Engineering a nanobody against ribosomal protein bS6

A lone tryptophan lies on the β-sheet of the small ribosomal subunit protein bS6. Around it, the site addressed by this nanobody combines nonpolar side chains with acidic and basic ones, bordered by a loop and the C-terminal tail.

Target sequence: MRHYEVMVILDPDLEERAVSPLIETFLAVVRNGGGKVEKVDTWGRRRLSYEINKKPEGIYSVIDINATPDVVKELDRQLNLNESVLRTKVLRPETH

Starting nanobody: QVQLVESGGGLVQAGGSLKVSCAASGRTVDDLVMAWFRQAPGKEREFVSGIFWEGLTDYADSVKGRFTISRDNTKNTVSLQMDSLKPEDTAVYYCAASTRFSETISRESLYDYWGQGTQVTVSS

In silico complex, binder last:
Amino acid sequence: MRHYEVMVILDPDLEERAVSPLIETFLAVVRNGGGKVEKVDTWGRRRLSYEINKKPEGIYSVIDINATPDVVKELDRQLNLNESVLRTKVLRPETH
Amino acid sequence: QVQLVESGGGLVQAGGSLKVSCAASGRTVDDLVMAWFRQAPGKEREFVSGIFWEGLTDYADSVKGRFTISRDNTKNTVSLQMDSLKPEDTAVYYCAASTRFSETISRESLYDYWGQGTQVTVSS
């Protein structure tokens, strides 16, 4: 088990009511793999410094998890297949 | 451990341009929140610009439109292109890095790793 922070940039054209259910599908991937979701922090809509898929903004969400590397790999794989996910980034914070 | 080394400082005339660079080791710059801070004599250190990922950048109001932050994953560097320099830009420029996300990257407390600084002097 290791701490990861996963940033997800979602399609800004998603209806607001669709955002939470979509995020929940990815949280389920973590939990089903034996991981734990520590926090979900949705920053909301932000302008991008350059367009992603011709979209000038995205919906930013950061998911703090404790999981095995295999669970994170599976989560990242599923994120990259979803058409509503513009970008992902996985970090492993150093604790001190 | 992340280690940061700044380079590229120097003396330039007002209105001129200068590029400072920060070489990182220990982690790829793609996995870091990177920022430039500066400190002029007798003043507190202040945020200049930050970058996380290619799409997330921020600038202090005093430098917007004049400075451009960029990242080179191949060289593992972050650079600050400084155009239309003013005497008020004279300072030691510090590179800083963090291994965690933050909604606000302008806060000094986010950054656990710091370079030694590079002097930029803008003559009038």

All structures and binding changes described here came from computational prediction, and none was measured. Residues are numbered sequentially along each chain, not by an antibody scheme.

At the start, all three of the nanobody's binding loops (CDRs) touched the target. In CDR1, Asp30 and Asp31 paired with target Lys89, while Arg27 reached the tail. In CDR2, Phe52 and Trp53 rested against target Met7. In CDR3, Phe101 and Glu103 met the target's tryptophan, Trp43. Each candidate was made from the current lead, the best design up to that point, and compared with it.

1. Ser102→Asn, in CDR3, was predicted to be helpful and became the current lead. Both side chains only grazed target Trp43, so local contacts did not explain the gain. Elsewhere, the backbone of binder Thr57 gained a hydrogen bond to target Ser49, while binder Asp31 lost its salt bridge to target Lys89 and binder Phe52 left target Met7.

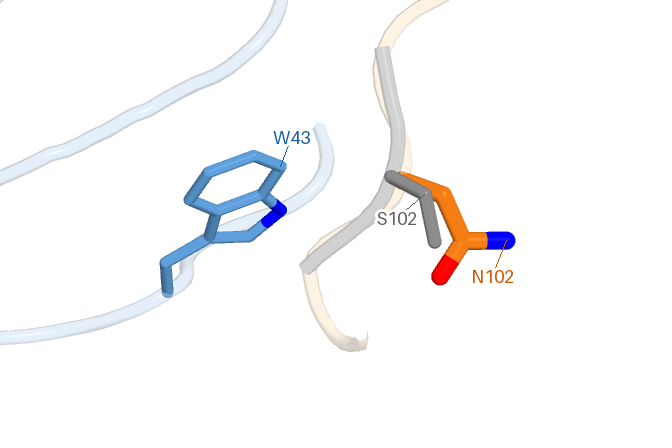
Ser102→Asn beside target Trp43, with the old side chain gray, the new one orange and the target blue. Each close-up shows one of several predicted models, with close polar atoms joined by dashes; the text follows the consensus of the predictions, so the two can differ.

2. Thr99→Arg with Tyr113→Glu, both in CDR3, gave a far poorer predicted binder. The threonine had rested on target Pro93 and Glu94, and both original residues had hydrogen-bonded to that glutamate. The candidate could not be placed reliably. Crowding by arginine or repulsion between glutamates may have been responsible.

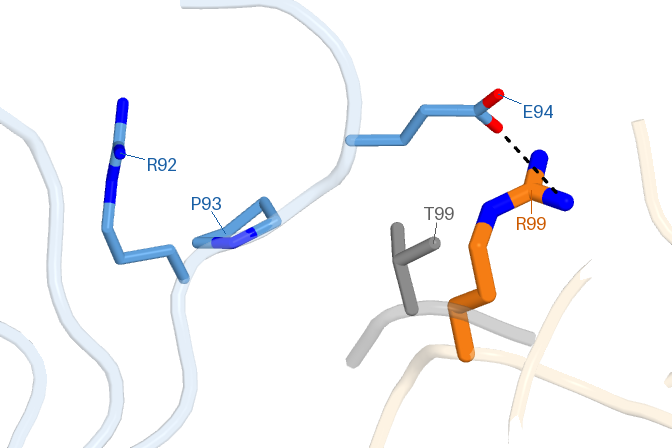
Thr99→Arg with target Arg92, Pro93 and Glu94.

3. The predicted effect of Asp31→Gln, in CDR1, was negative. Aspartate had only brushed target Leu91, whereas glutamine hydrogen-bonded to the backbone of target Val90. The new bond perhaps failed to compensate for removing a negative charge near target Lys89, since opposite charges attract even without direct contact.

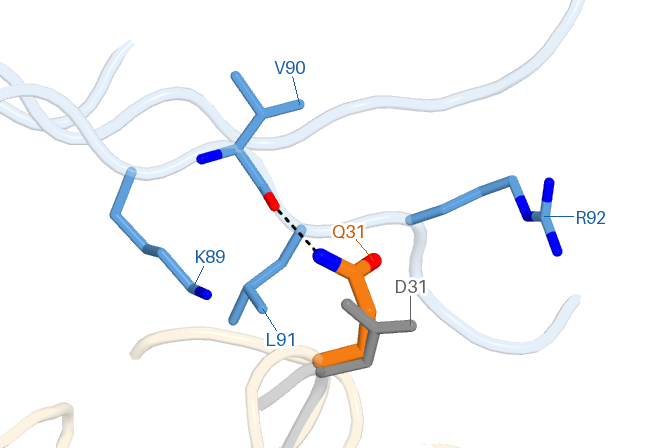
Asp31→Gln with target Lys89, Val90 and Leu91.

4. Leu56→Ile in CDR2 and Phe101→Met in CDR3 were together predicted to be very harmful. The leucine had leaned on target Tyr60, and the phenylalanine had nestled among target Glu5, Met7, Trp43, Val62, Lys89 and Leu91. No convincing complex emerged. Flexible methionine may have been a poor substitute for a flat ring, although the altered branching of isoleucine could also have contributed.

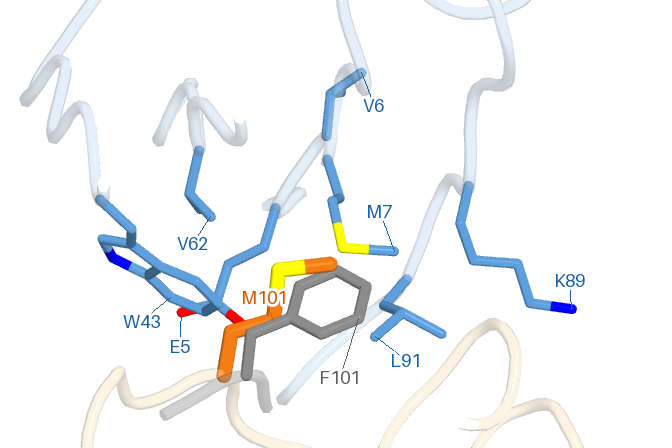
Phe101→Met among target Met7, Trp43, Val62 and Leu91.

5. Leu32→Tyr in CDR1 with Glu103→Ser in CDR3 had a strongly negative predicted effect. The leucine had scarcely reached target Leu91, but the glutamate had lain against target Trp43 and formed a salt bridge with target Arg46. The new binding geometry was uncertain, and the cost of added bulk could not be separated from that of shortening the glutamate.

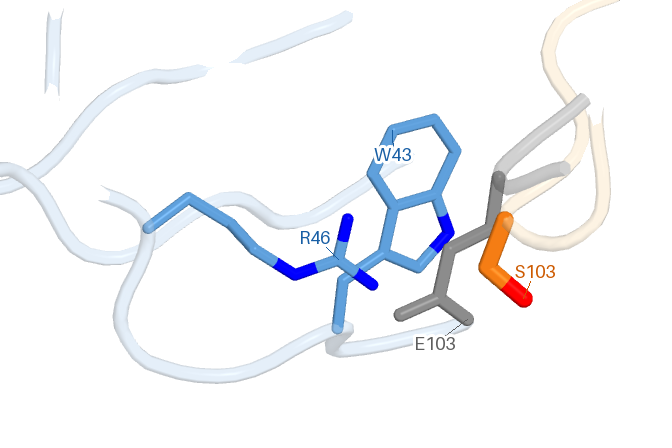
Glu103→Ser beside target Trp43 and Arg46.

6. The CDR1 pair Arg27→Asn and Asp31→Tyr made a much poorer predicted binder. The arginine had hydrogen-bonded to the backbone of target Arg92 and lain along target Glu94, while the aspartate had skimmed target Leu91. The candidate had no dependable placement. Asparagine may have been too short to reach the tail, and tyrosine replaced a charge with a bulky ring.

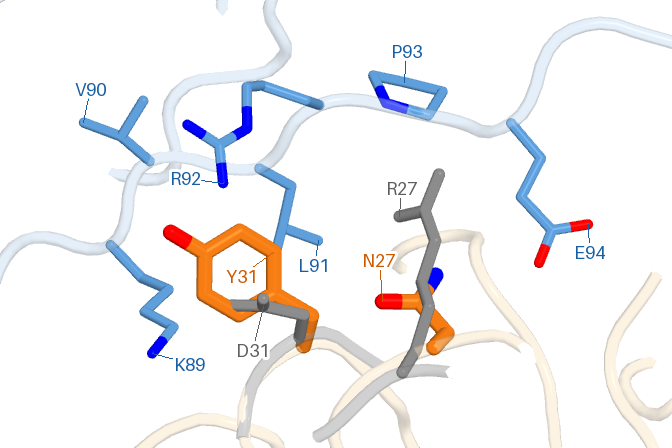
Arg27→Asn and Asp31→Tyr along target residues Lys89 to Glu94.

7. Trp53→Gln in CDR2 with Phe101→Lys in CDR3 was predicted to be severely harmful. The tryptophan had covered target Ile9 and Arg87, and the phenylalanine had occupied the nonpolar patch around target Met7 and Val62. Without these rings no reliable complex was found, plausibly because polar replacements offered less surface for hydrophobic packing.

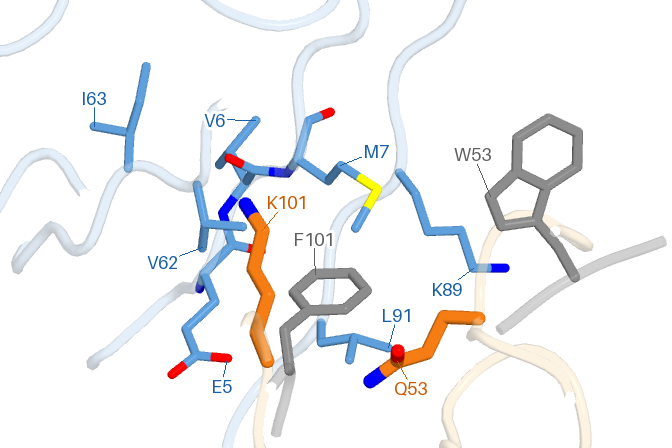
Phe101→Lys and Trp53→Gln, laid onto the earlier pose, with target Met7, Val62 and Lys89.

8. For Gly55→Phe in CDR2 with Thr99→Tyr in CDR3, the predicted effect was strongly negative. The glycine had shared a backbone-to-backbone hydrogen bond with target Ser49, and the threonine had fitted against the target's tail. The candidate's position was unresolved. Either close approach may have lacked room for an aromatic ring.

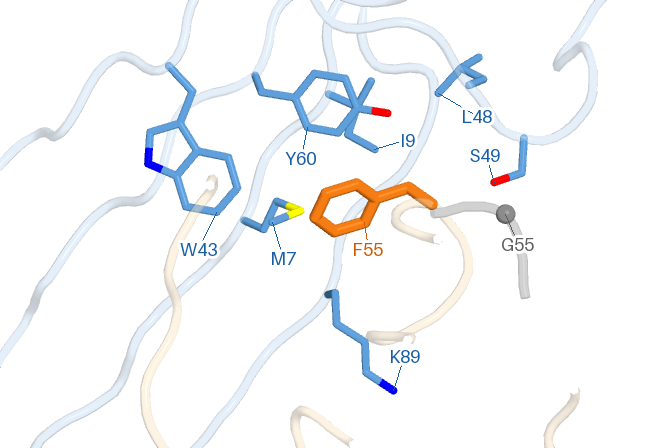
Gly55→Phe, laid onto the earlier pose, with target Leu48, Ser49 and Tyr60.

9. Combining Asp31→Met with Phe101→Lys produced a far poorer predicted binder. The aspartate had made little direct contact, whereas the phenylalanine had packed extensively against the sheet. No trustworthy arrangement emerged. Burying a positive charge beside target Lys89 would probably be costly, although the lysine mutation was never tested alone.

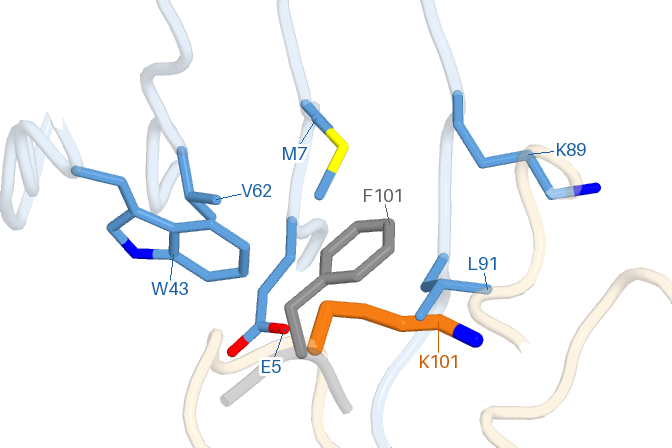
Phe101→Lys, laid onto the earlier pose, with target Met7, Trp43 and Lys89.

10. Arg27→His, alone in CDR1, was predicted to be very harmful. Arginine had reached the backbone of target Arg92 and rested against target Glu94, but with histidine the nanobody could not be positioned with confidence. Histidine is shorter and mostly uncharged, which suggested that reach, positive charge or both mattered beside the tail.

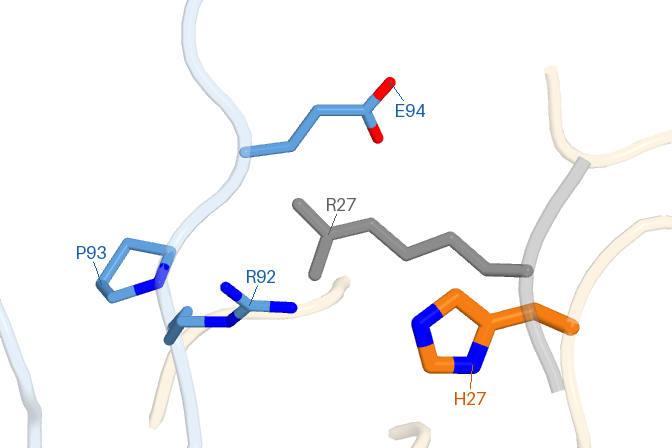
Arg27→His with target Arg92, Pro93 and Glu94.

11. Leu32→Met in CDR1 with Gly55→Ser in CDR2 gave a poorer predicted binder. Leucine's light touch on target Leu91 gave way to no lasting contact. Serine still bonded through its backbone to target Ser49, but binder Thr57 lost its own bond there, possibly because replacing glycine restricted the loop. Binder Asp31 regained its salt bridge to target Lys89 without rescuing the candidate.

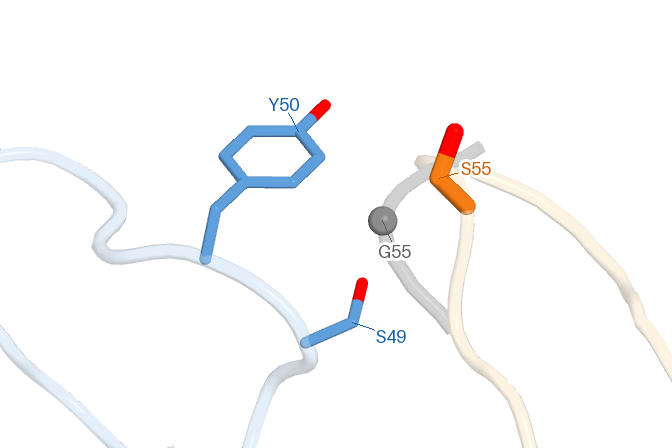
Gly55→Ser beside target Ser49 and Tyr50.

12. Leu56→Ala, in CDR2, had a negative predicted effect. Leucine had lain against target Tyr60, whereas alanine touched target Ser49. Binder Trp53 also left target Ile9, binder Thr57 lost its bond to target Ser49, and the salt bridge to target Lys89 passed from binder Asp30 to Asp31. Removing nonpolar bulk apparently shifted the fit beyond the mutated position.

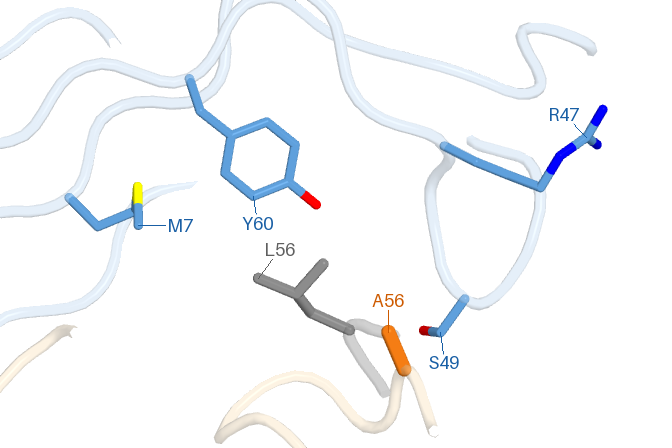
Leu56→Ala with target Ser49 and Tyr60.

13. Glu54→Asp in CDR2 with Glu103→Arg in CDR3 yielded a better predicted binder, which became the current lead. Binder Glu54 had hardly touched target Tyr50, whereas the aspartate bonded through its backbone to target Ser49. Binder Arg103 kept the packing against target Trp43, exchanged a salt bridge with target Arg46 for one with target Asp41, and made a backbone hydrogen bond to target Arg46. With both an acid and a base nearby, this position could apparently use either charge. Binder Asp31 also replaced Asp30 in the salt bridge to target Lys89. Neither mutation could be credited alone.

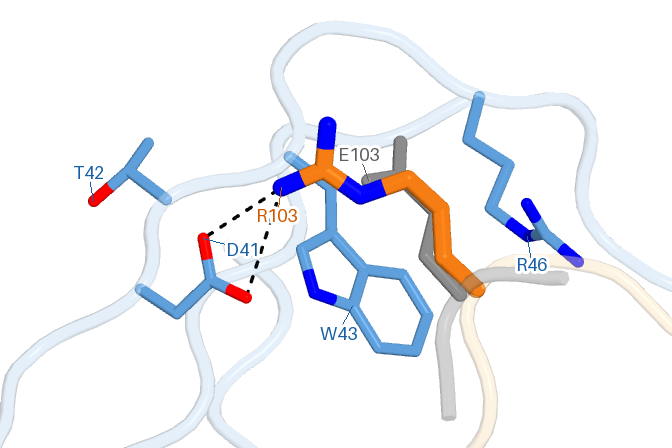
Glu103→Arg with target Asp41, Trp43 and Arg46.

14. Val33→Thr in CDR1 and Asp58→Glu in CDR2 were together predicted to be helpful, and both were carried forward. Neither position made steady contact before or after, so the cause was unclear. Elsewhere, binder Asp54 settled against target Ser49, binder Thr99 moved its hydrogen bond from the backbone of target Glu94 to that of Pro93, and binder Tyr113 lost its bond to target Glu94.

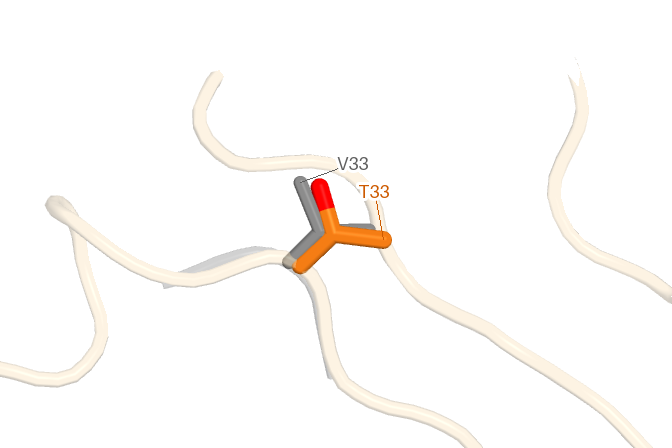
Val33→Thr, with no target residue near enough to be drawn.

15. The predicted effect of Phe52→Tyr in CDR2 with Arg100→Phe in CDR3 was strongly negative. In the current lead, Phe52 rested on target Arg46, and binder Arg100 lay against target Glu5 and Pro93. The candidate found no reliable placement. The added hydroxyl may have lacked room, or an uncharged ring may have suited the neighboring glutamate less than arginine did.

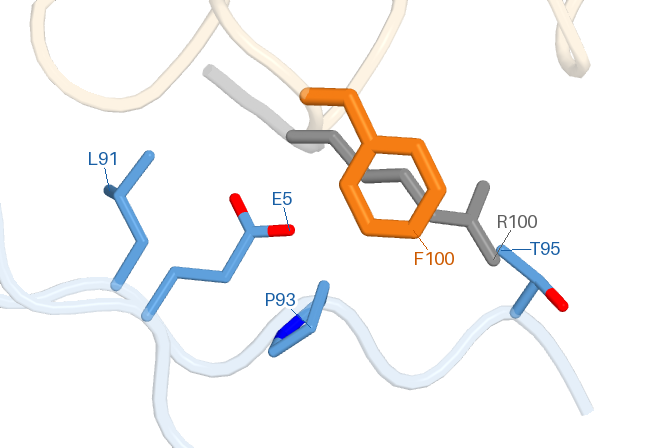
Arg100→Phe, laid onto the earlier pose, with target Glu5, Leu91 and Pro93.

16. Phe101→Leu, in CDR3, was predicted to be harmful. Leucine preserved the backbone hydrogen bond to target Glu5 and the packing against target Glu5, Met7, Val62 and Leu91, but no longer packed against target Val6, Trp43 or Lys89. This single mutation suggested that nonpolar character was insufficient and that the ring's breadth mattered too.

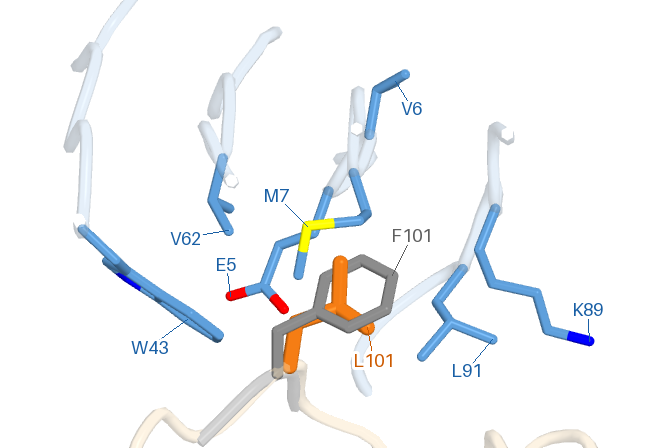
Phe101→Leu among target Met7, Trp43, Val62 and Leu91.

17. Asp31→Leu in CDR1 with the CDR2 reversion Asp54→Glu made a poorer predicted binder. Leucine stayed against target Leu91 but could not keep the salt bridge to target Lys89, and binder Asp30 lost its backbone bond to that lysine. Glutamate retained the backbone bond to target Ser49 without the packing. A cost for losing the CDR1 charge would agree with candidate 3, though either mutation could have contributed.

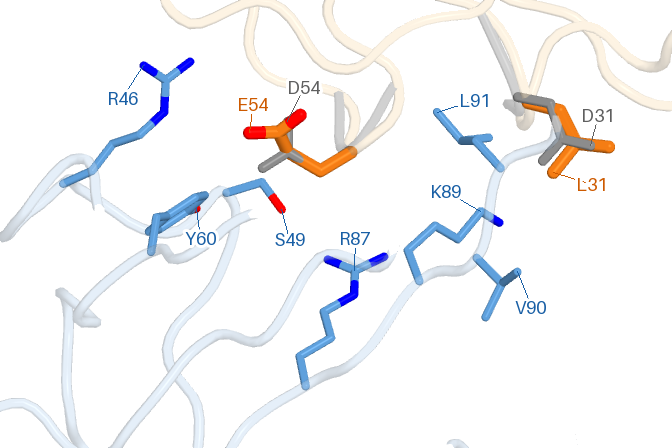
Asp54→Glu and Asp31→Leu with target Ser49, Lys89 and Leu91.

18. For Trp53→Glu, in CDR2, the predicted effect was negative. Tryptophan had lain across target Arg87 and Lys89, whereas glutamate merely grazed target Met7 and Lys89 and formed no salt bridge. Binder Arg103 also lost its pairing with target Asp41. Basic side chains have long hydrocarbon stems, and here they seemed to favor a broad ring over an opposite charge.

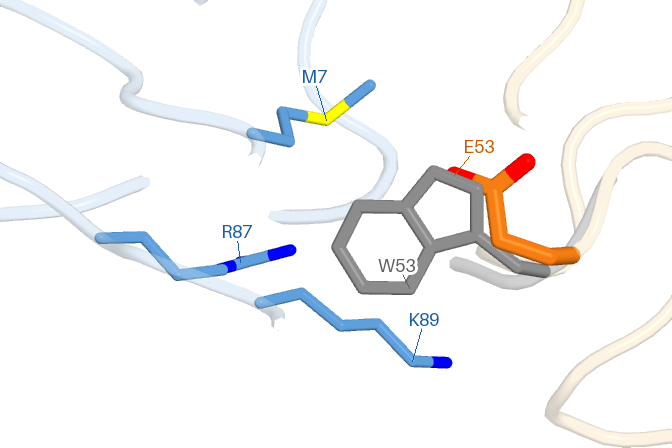
Trp53→Glu with target Met7, Arg87 and Lys89.

19. Trp53→Ser in CDR2 with Arg100→Gly in CDR3 was predicted to be very harmful. In place of the earlier packing, serine only brushed target Lys89, and glycine scarcely reached target Glu5 and Leu91. Binder Thr99 also lost its hold on target Pro93. New contacts, including a hydrogen bond from binder Asp54 to target Tyr60, apparently could not offset the removal of two large side chains.

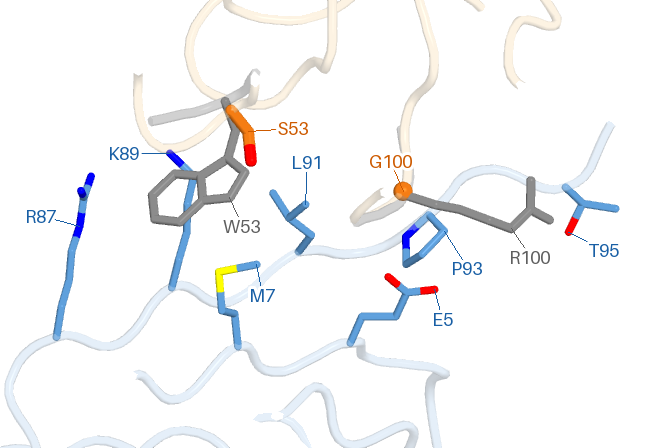
Arg100→Gly and Trp53→Ser with target Glu5, Arg87, Lys89 and Pro93.

The best design overall was candidate 14, a far better predicted binder than the starting nanobody, with a confidently modeled interface. It carried Val33→Thr, Glu54→Asp, Asp58→Glu, Ser102→Asn and Glu103→Arg.

Final nanobody: QVQLVESGGGLVQAGGSLKVSCAASGRTVDDLTMAWFRQAPGKEREFVSGIFWDGLTEYADSVKGRFTISRDNTKNTVSLQMDSLKPEDTAVYYCAASTRFNRTISRESLYDYWGQGTQVTVSS

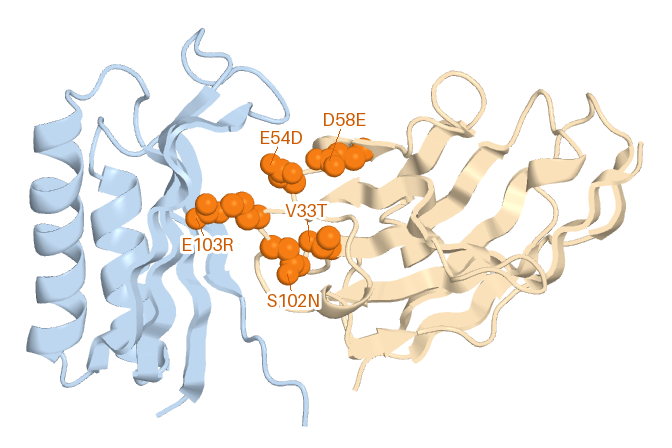
The final complex, with the target pale blue, the binder pale orange and side chains that differ from the start as orange spheres.

Against this target, the predictions favored aromatic packing surrounded by polar anchors. Binder position 101 preferred phenylalanine on the patch formed by target Met7, Trp43, Val62 and Leu91, and position 53 preferred tryptophan across target Arg87 and Lys89. In CDR1, the favored residues were an arginine at 27, reaching the tail's backbone, and an aspartate at 31, near target Lys89. Leucine at binder position 56 was preferred to alanine.

Binder Arg103, facing target Asp41, and binder Asp54, beside target Ser49, were favored as a pair. The binder's Asn102 and its combination of Thr33 and Glu58 were predicted to help without a clear contact to explain why. The predictions argued against shrinking either aromatic anchor, shortening binder Arg27 or neutralizing binder Asp31. On the less direct evidence of paired mutations, they also favored keeping the binder's Gly55 and Thr99 free of added bulk and retaining its arginine at 100.